Mutating an antibody Fv against 4a-hydroxytetrahydrobiopterin dehydratase

The target was 4a-hydroxytetrahydrobiopterin dehydratase from Piscirickettsiaceae, or possibly one domain of it: MNERWKLKKKPASLEARFEFNDFEKLRAFLDELAEQADLLDHHPNISFGRGHASVIIYSNSEELTEIDYALAKGIDEGFHRVTAYLQGSES

The starting antibody Fv was: VH: QVQLVQSGAEVKKPGASVKVSCKASGYIRTIRALNWMRQAPGQGLEWMGWIHIHFGLKTYADKFQGRVTFTLDTSISTAYMELSRLRSDDTAVYYCARVKRSKNSPASDYWGQGTLVTVSS VL: DVVMTQSPLSLPVTLGQPASISCRSSQSLLSSDGKNYLHWYLQKPGQSPQLLIYLASNRFSGVPDRFSGSGSGTDFTLKISRVEAEDVGVYYCMQTLHIPLTFGQGTKLEIK

Nothing was assayed; every structure and every effect on binding was predicted by a model. Numbering runs sequentially along each chain. Binder residues are marked VH or VL, and unmarked residues belong to the target.

The site lay mainly along a helix, where Phe23, Leu30, Leu33 and Ala34 formed a hydrophobic patch with the strand residues Ile46 and Phe48. Around it were the acidic Asp22, Glu24, Asp31, Glu35 and Asp38, and the basic Lys25 and Arg27. At the start, VH Trp50, His52, His54, Phe55 and Leu57 of CDR-H2 covered the patch, while CDR-L3 met Asp22 and Phe23. VH Arg32 and Arg101 formed salt bridges with Glu35, and CDR-L1 reached Glu24, Lys25 and Tyr85.

Round 1. Predicted affinity for VH S102A was essentially unaltered. This CDR-H3 serine had made a backbone hydrogen bond to Arg27, whereas alanine held no lasting contact. VH Arg101 also stopped packing against Glu35, but VH Arg32 gained a salt bridge to Asp31, which may have offset the losses. The starting design remained the running best.

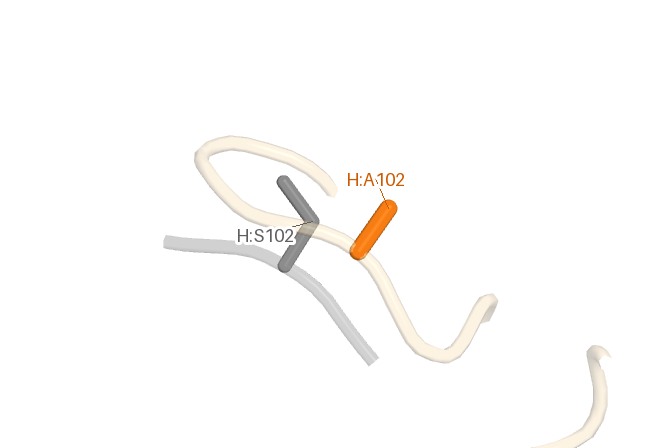
VH S102A, with no target residue near enough to draw; close-ups show the old side chain in gray, the new in orange and target residues in blue. Here and below, any dashes link polar atoms that lie close in one sampled model; only those that persist from model to model count as bonds in the text.

Round 2. Judged against the running best, the VL Y37H variant's predicted hold on the target was looser. The CDR-L1 tyrosine had rested against Glu24. A smaller ring may have covered that residue less well, but the variant could not be placed reliably enough to tell. Tyrosine stayed.

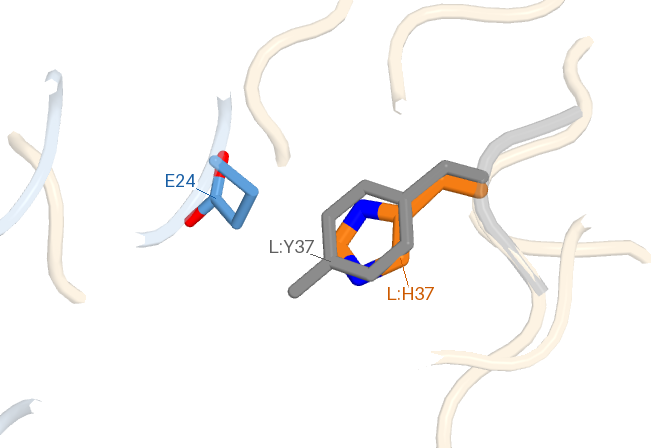
VL Y37H beside target Glu24.

Round 3. Introduced into the running best, VH H52I produced a loss in modelled binding. The histidine had done two jobs in CDR-H2, packing against Leu30 and hydrogen bonding to Asp31. Isoleucine's side chain cannot make such a bond, a plausible cause, although no dependable structure emerged to check it. The mutation was dropped.

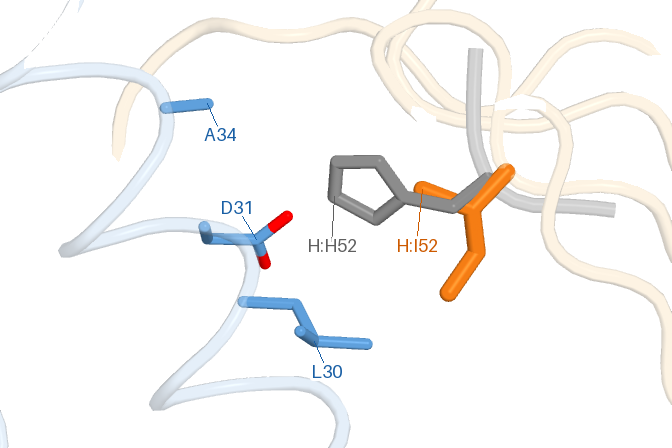
VH H52I with target Leu30, Asp31 and Ala34.

Round 4. The VH H54I/V99T/R101N mutant was expected to bind much as the running best did. VH Ile54 kept the contact with Ala34, and VH Thr99 in CDR-H3 packed against Arg27, which valine had only grazed. However, VH Asn101 gave up arginine's contacts with Asp31 and Glu35, salt bridge included, and VH Phe55 left Pro44. Gains and losses may have cancelled, and none of the mutations was kept.

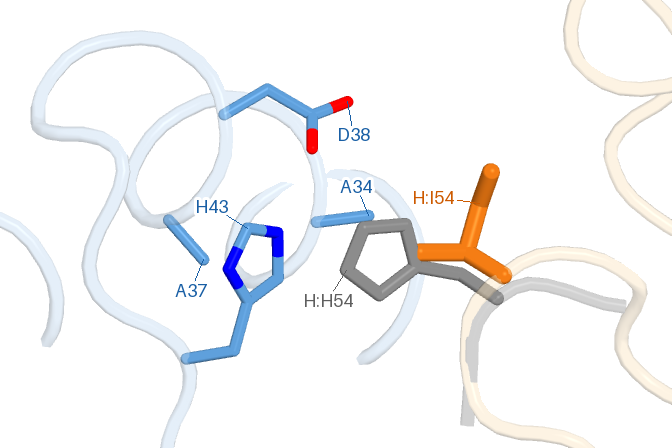
VH H54I with target Ala34, Ala37, Asp38 and His43.

Round 5. VL I99A rendered the binder more potent in predicted binding and became the running best. Alanine still met Phe23, and nearby in CDR-L3, VL Leu97 gained a backbone-to-backbone hydrogen bond with Glu24. The smaller side chain probably let the loop settle closer to the helix. Farther away, VH Arg32 gained a salt bridge to Asp31, while VH Phe55 lost its packing against Pro44 and VH Arg101 its packing against Glu35.

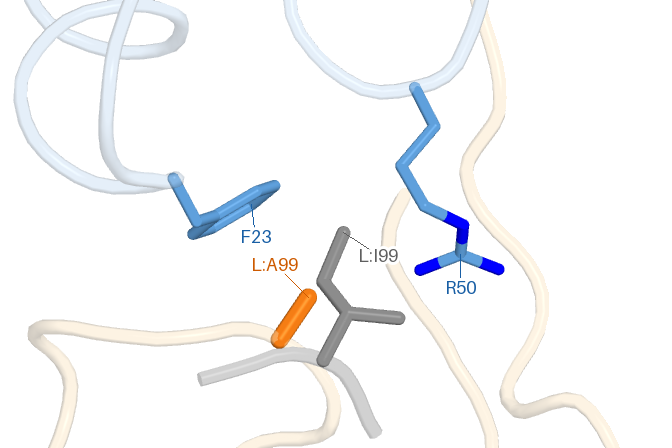
VL I99A with target Phe23 and Arg50.

Round 6. For VH P106G, binding was expected to be stronger than the running best's. The CDR-H3 proline had made no consistent contact, and glycine merely brushed Glu24 and Arg27. Elsewhere, VH Val99 now packed against Arg27, and VH Arg32 reached Ala34 and moved a salt bridge from Asp31 to Asp38. Removing the rigid proline ring may have let the surrounding residues seat better. The glycine was carried forward.

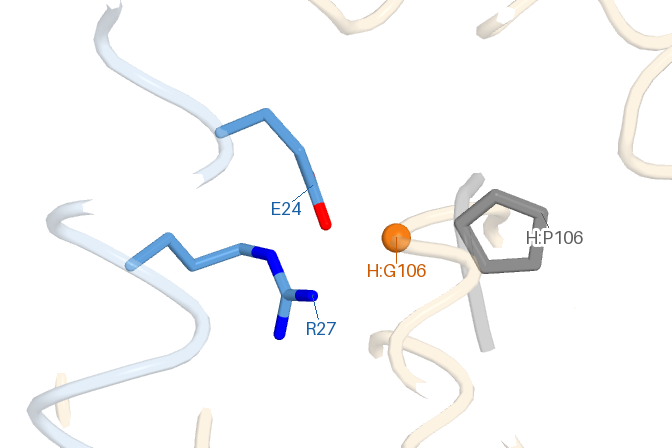
VH P106G with target Glu24 and Arg27.

Round 7. Predicted affinity for VH R32D/VL T96S was compromised. The CDR-H1 arginine had formed salt bridges with Glu35 and Asp38; aspartate lost these and put a negative charge beside Asp31. VH His54 also lost a hydrogen bond to His43. In CDR-L3, VL Ser96 only skimmed the target, as threonine had. Charge repulsion seemed the likelier cause, though it was not tested alone, and both mutations were discarded.

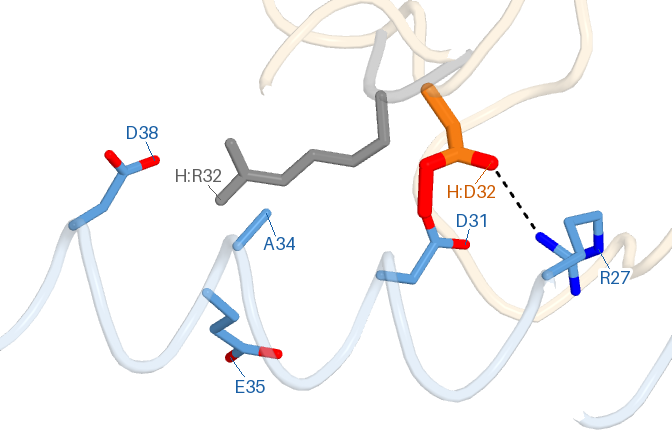
VH R32D with target Arg27, Asp31, Ala34, Glu35 and Asp38.

Round 8. Compared with the running best, VH S102R/VL A99M had a far looser modelled hold. VH Ser102 had no regular contact by this stage, while VL Ala99 sat against Phe23. Methionine may have crowded a spot where alanine had outperformed isoleucine, or the new arginine may have repelled Arg27. Without a trustworthy structure, both ideas remained guesses. Neither mutation was kept.

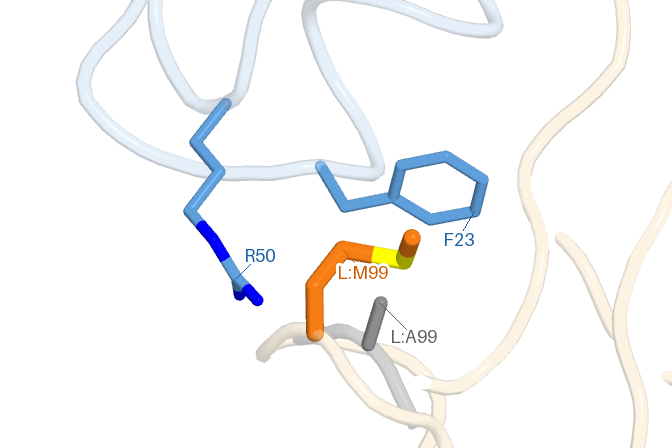
VL A99M with target Phe23 and Arg50.

Round 9. Added to the running best, VH A33S/VL Y37Q produced a gain in computed binding, and both were carried forward. Neither alanine nor serine at VH position 33, in CDR-H1, engaged the target steadily, and VL Gln37 lay against Glu24 as tyrosine had. The contacts did not explain the gain or show which mutation supplied it.

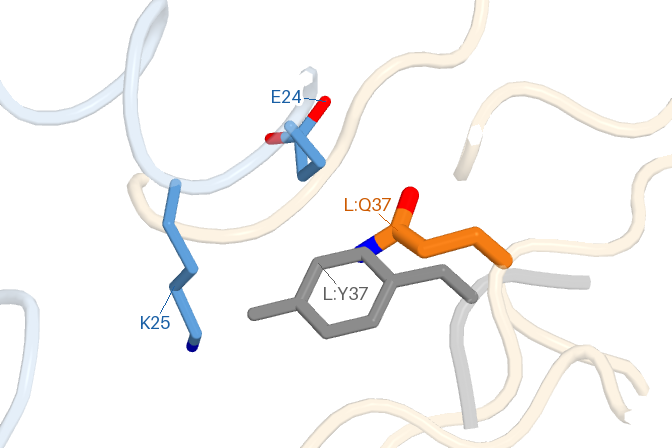
VL Y37Q with target Glu24 and Lys25.

Round 10. The VH R32H/VL T96G/VL H98N mutant was predicted to bind about as avidly as the running best. VH His32 packed against Asp31 and Glu35 but lacked arginine's salt bridge to Asp38. In CDR-L3, VL Gly96 lost the backbone hydrogen bond that threonine by then made to Arg27, and VL Asn98 only grazed Asp22, where histidine had packed. These contacts appeared dispensable in this combination, but the running best was unchanged.

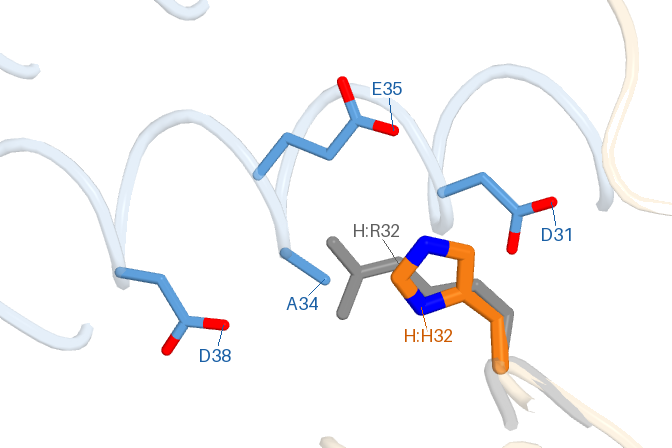
VH R32H with target Asp31, Ala34, Glu35 and Asp38.

Round 11. VH R32H/VH K100M/VL Q37Y made the Fv a more potent binder in the model, giving a new running best. The restored VL Tyr37 packed against Glu24 and Lys25 and hydrogen bonded to the lysine, while VL Ser31 lost its own bond to it. VH His32 kept only the Asp31 contact, and VH Phe55 lost a contact with Pro44. In CDR-H3, VH Met100 lightly touched Arg27, where lysine had made no stable contact. The tyrosine's new bond or the removal of positive charge near Arg27 could have helped, but neither was isolated.

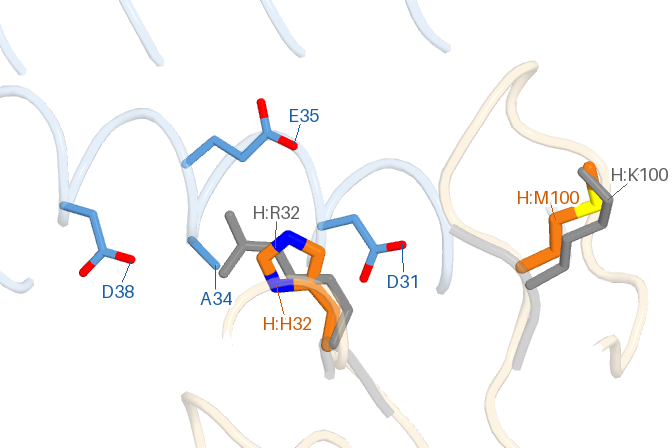
VH R32H/K100M with target Asp31, Ala34, Glu35 and Asp38.

Round 12. For VH W50M/VH G106H/VL D33F, expected binding was far weaker than the running best's. VH Trp50 had spanned Phe23, Arg27, Leu30 and Phe48, VH Gly106 had lain close to Glu24 and Arg27, and VL Asp33 in CDR-L1 had by now formed a salt bridge with Lys25. The variant thus removed a broad ring, added bulk near the helix and erased a paired charge. It had no reliable placement, so blame could not be divided, and it was set aside.

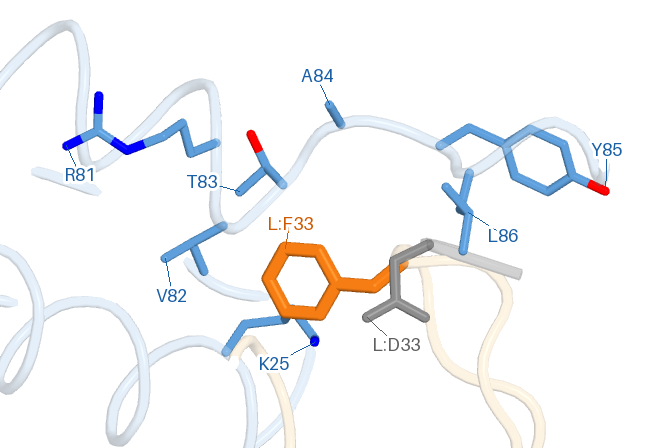
VL D33F, laid onto the earlier design's pose, with target Lys25 and Arg81 through Leu86.

Round 13. Computed affinity for VH R101H was about the same. Arginine had packed against Glu35 and formed a salt bridge with it, whereas histidine scarcely reached it. Together with round 4, this suggested that the bridge contributed little, perhaps because the cost of stripping water from both charges offset their attraction. Arginine stayed.

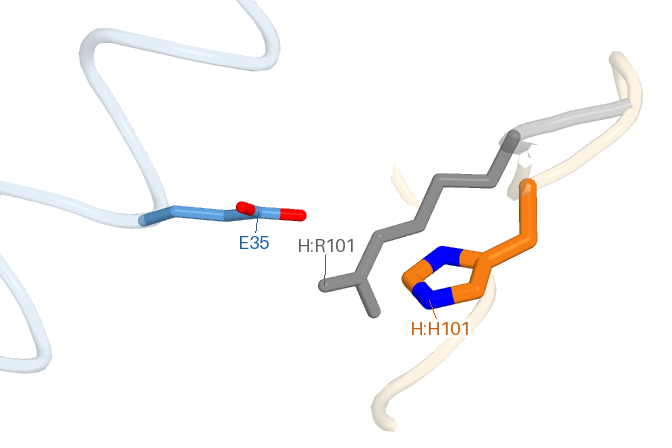
VH R101H beside target Glu35.

Round 14. Judged against the running best, the predicted hold of VH H54K was neither firmer nor looser. Lysine preserved the packing against Ala34 and the hydrogen bond to His43, and added a salt bridge to Asp38. Again, an ion pair along this acidic edge seemed to be worth little. Histidine was retained.

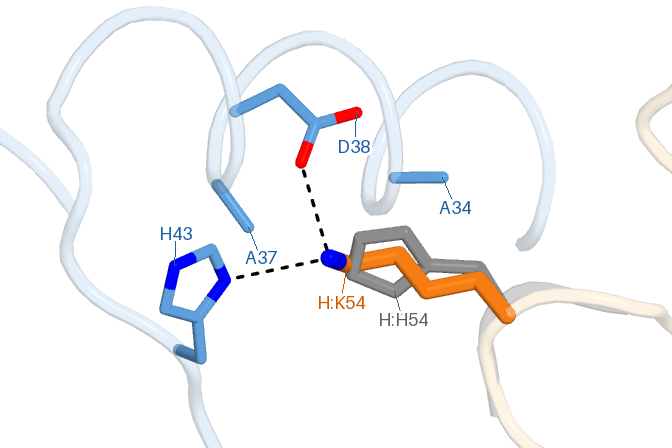
VH H54K with target Ala34, Ala37, Asp38 and His43.

Round 15. Introduced into the running best, VH L57D/VL D33I produced a large loss in predicted binding. VH Asp57 lost leucine's contact with Ile46 and set a charge against the nonpolar Leu30 and Phe48. VL Ile33 traded the Lys25 salt bridge for glancing contacts with Val82 through Leu86. The binder shifted, VH Trp50 left Leu30, and the hydrogen bonds from VH His54 to His43 and VL Tyr37 to Lys25 disappeared. Either mutation could have been costly, and both were rejected.

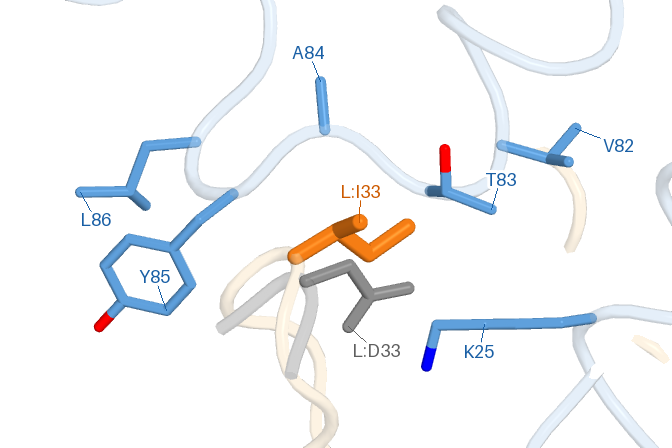
VL D33I with target Lys25 and Val82 through Leu86.

Round 16. The VH G106W mutant was predicted to bind far less avidly than the running best. Tryptophan made more contact than glycine, packing against Glu24, Arg27 and Ala28 and hydrogen bonding to Glu24, and VL Ser31 regained its bond to Lys25. Yet VL Leu97 lost its backbone bond with Glu24. Since proline had also fared worse than glycine, this position probably needed smallness or flexibility more than contacts of its own. Glycine stayed.

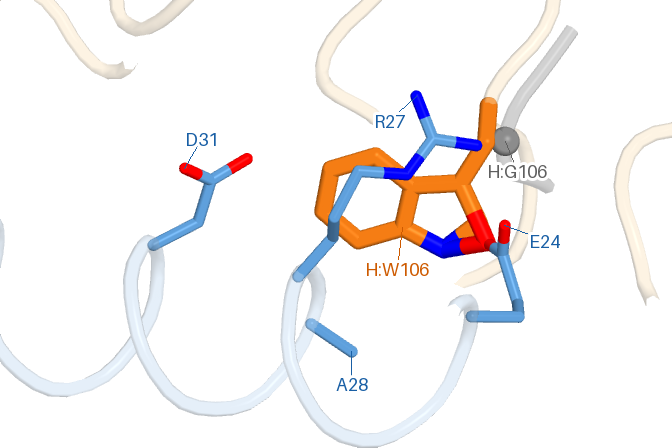
VH G106W with target Glu24, Arg27, Ala28 and Asp31.

Round 17. VH H32F/VH W50Y/VL L97V rendered the binder less potent in modelled binding and was not kept. VH Phe32 added packing against Ala34 and Glu35, and VL Val97 preserved leucine's Asp22 contact and backbone bonds. VH Tyr50, however, no longer reached Leu30 or Phe48. Elsewhere, new contacts with Pro44, Leu26 and Arg27 came with the loss of the His43 hydrogen bond, VH Leu57's packing against Ile46 and the Lys25 salt bridge. Poorer coverage of the hydrophobic patch was one plausible cause among several.

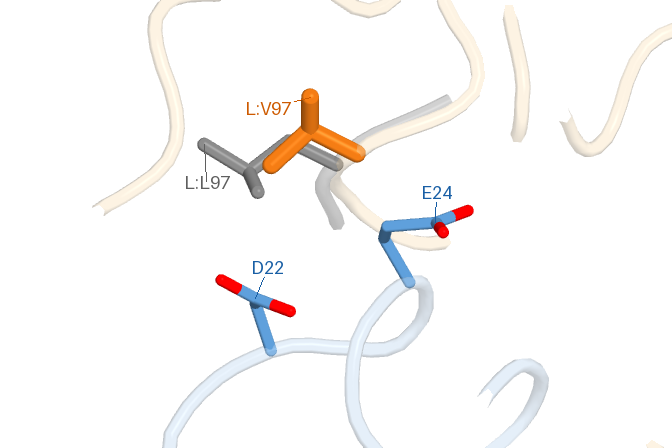
VL L97V with target Asp22 and Glu24.

Round 18. For VL D33A, binding was expected to be far weaker than the running best's. Alanine lost the Lys25 salt bridge and only brushed Ala84, Tyr85 and Leu86. The hydrogen bonds from VL Tyr37 to Lys25 and VH His54 to His43 went too. This single mutation suggested that the aspartate anchored CDR-L1, and that its removal had contributed in rounds 12 and 15. Aspartate was retained.

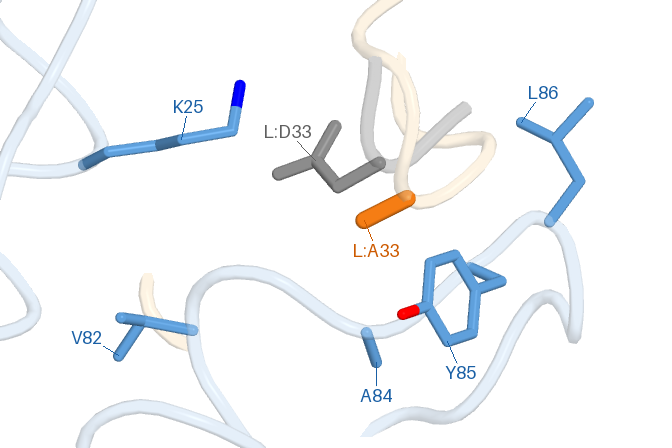
VL D33A with target Lys25, Val82, Ala84, Tyr85 and Leu86.

The best design overall came from round 11 and was predicted to bind far better than the start, with a confidently modelled interface. It carried VH R32H/A33S/K100M/P106G and VL I99A: VH: QVQLVQSGAEVKKPGASVKVSCKASGYIRTIHSLNWMRQAPGQGLEWMGWIHIHFGLKTYADKFQGRVTFTLDTSISTAYMELSRLRSDDTAVYYCARVMRSKNSGASDYWGQGTLVTVSS VL: DVVMTQSPLSLPVTLGQPASISCRSSQSLLSSDGKNYLHWYLQKPGQSPQLLIYLASNRFSGVPDRFSGSGSGTDFTLKISRVEAEDVGVYYCMQTLHAPLTFGQGTKLEIK

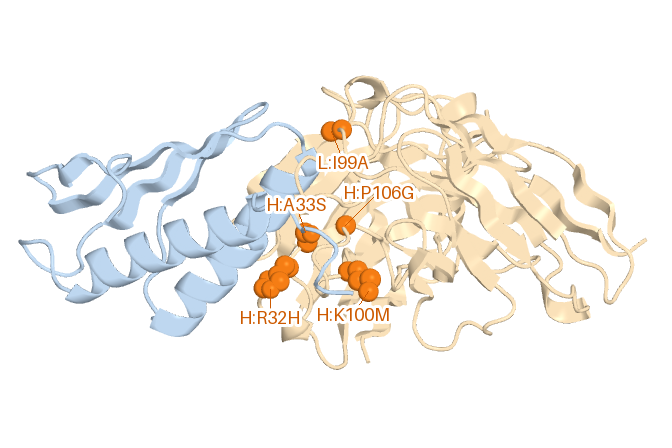
The whole final complex, with the target in pale blue, the binder in pale orange and side chains that differ from the start as orange spheres.

Against this target, the predictions favored broad nonpolar cover for the patch around Phe23, Leu30, Ile46 and Phe48, supplied by VH Trp50, Phe55 and Leu57, with VH His52 bonding to Asp31 at its border. Variants that shrank VH Trp50 or put a charge at VH position 57 fared worse, though always alongside other mutations, and VH Phe55 was never varied. At Lys25, the predictions strongly favored an acidic partner, VL Asp33. VL Tyr37 bonded to the same lysine; glutamine there had also appeared in an improved variant, whereas histidine was unfavorable.

The predictions also favored small residues where the loops approached the helix: alanine at VL position 99, sharing Phe23 with VL Leu101, and glycine at VH position 106. Both accompanied backbone bonding from VL Leu97 to Glu24, and bulk at either was best avoided, even when it added contacts. Along the acidic edge of Asp31, Glu35 and Asp38, VH positions 32, 54 and 101 accepted neutral or basic side chains, and salt bridges there brought little predicted benefit. The change to be wary of on that edge was a negative charge beside Asp31.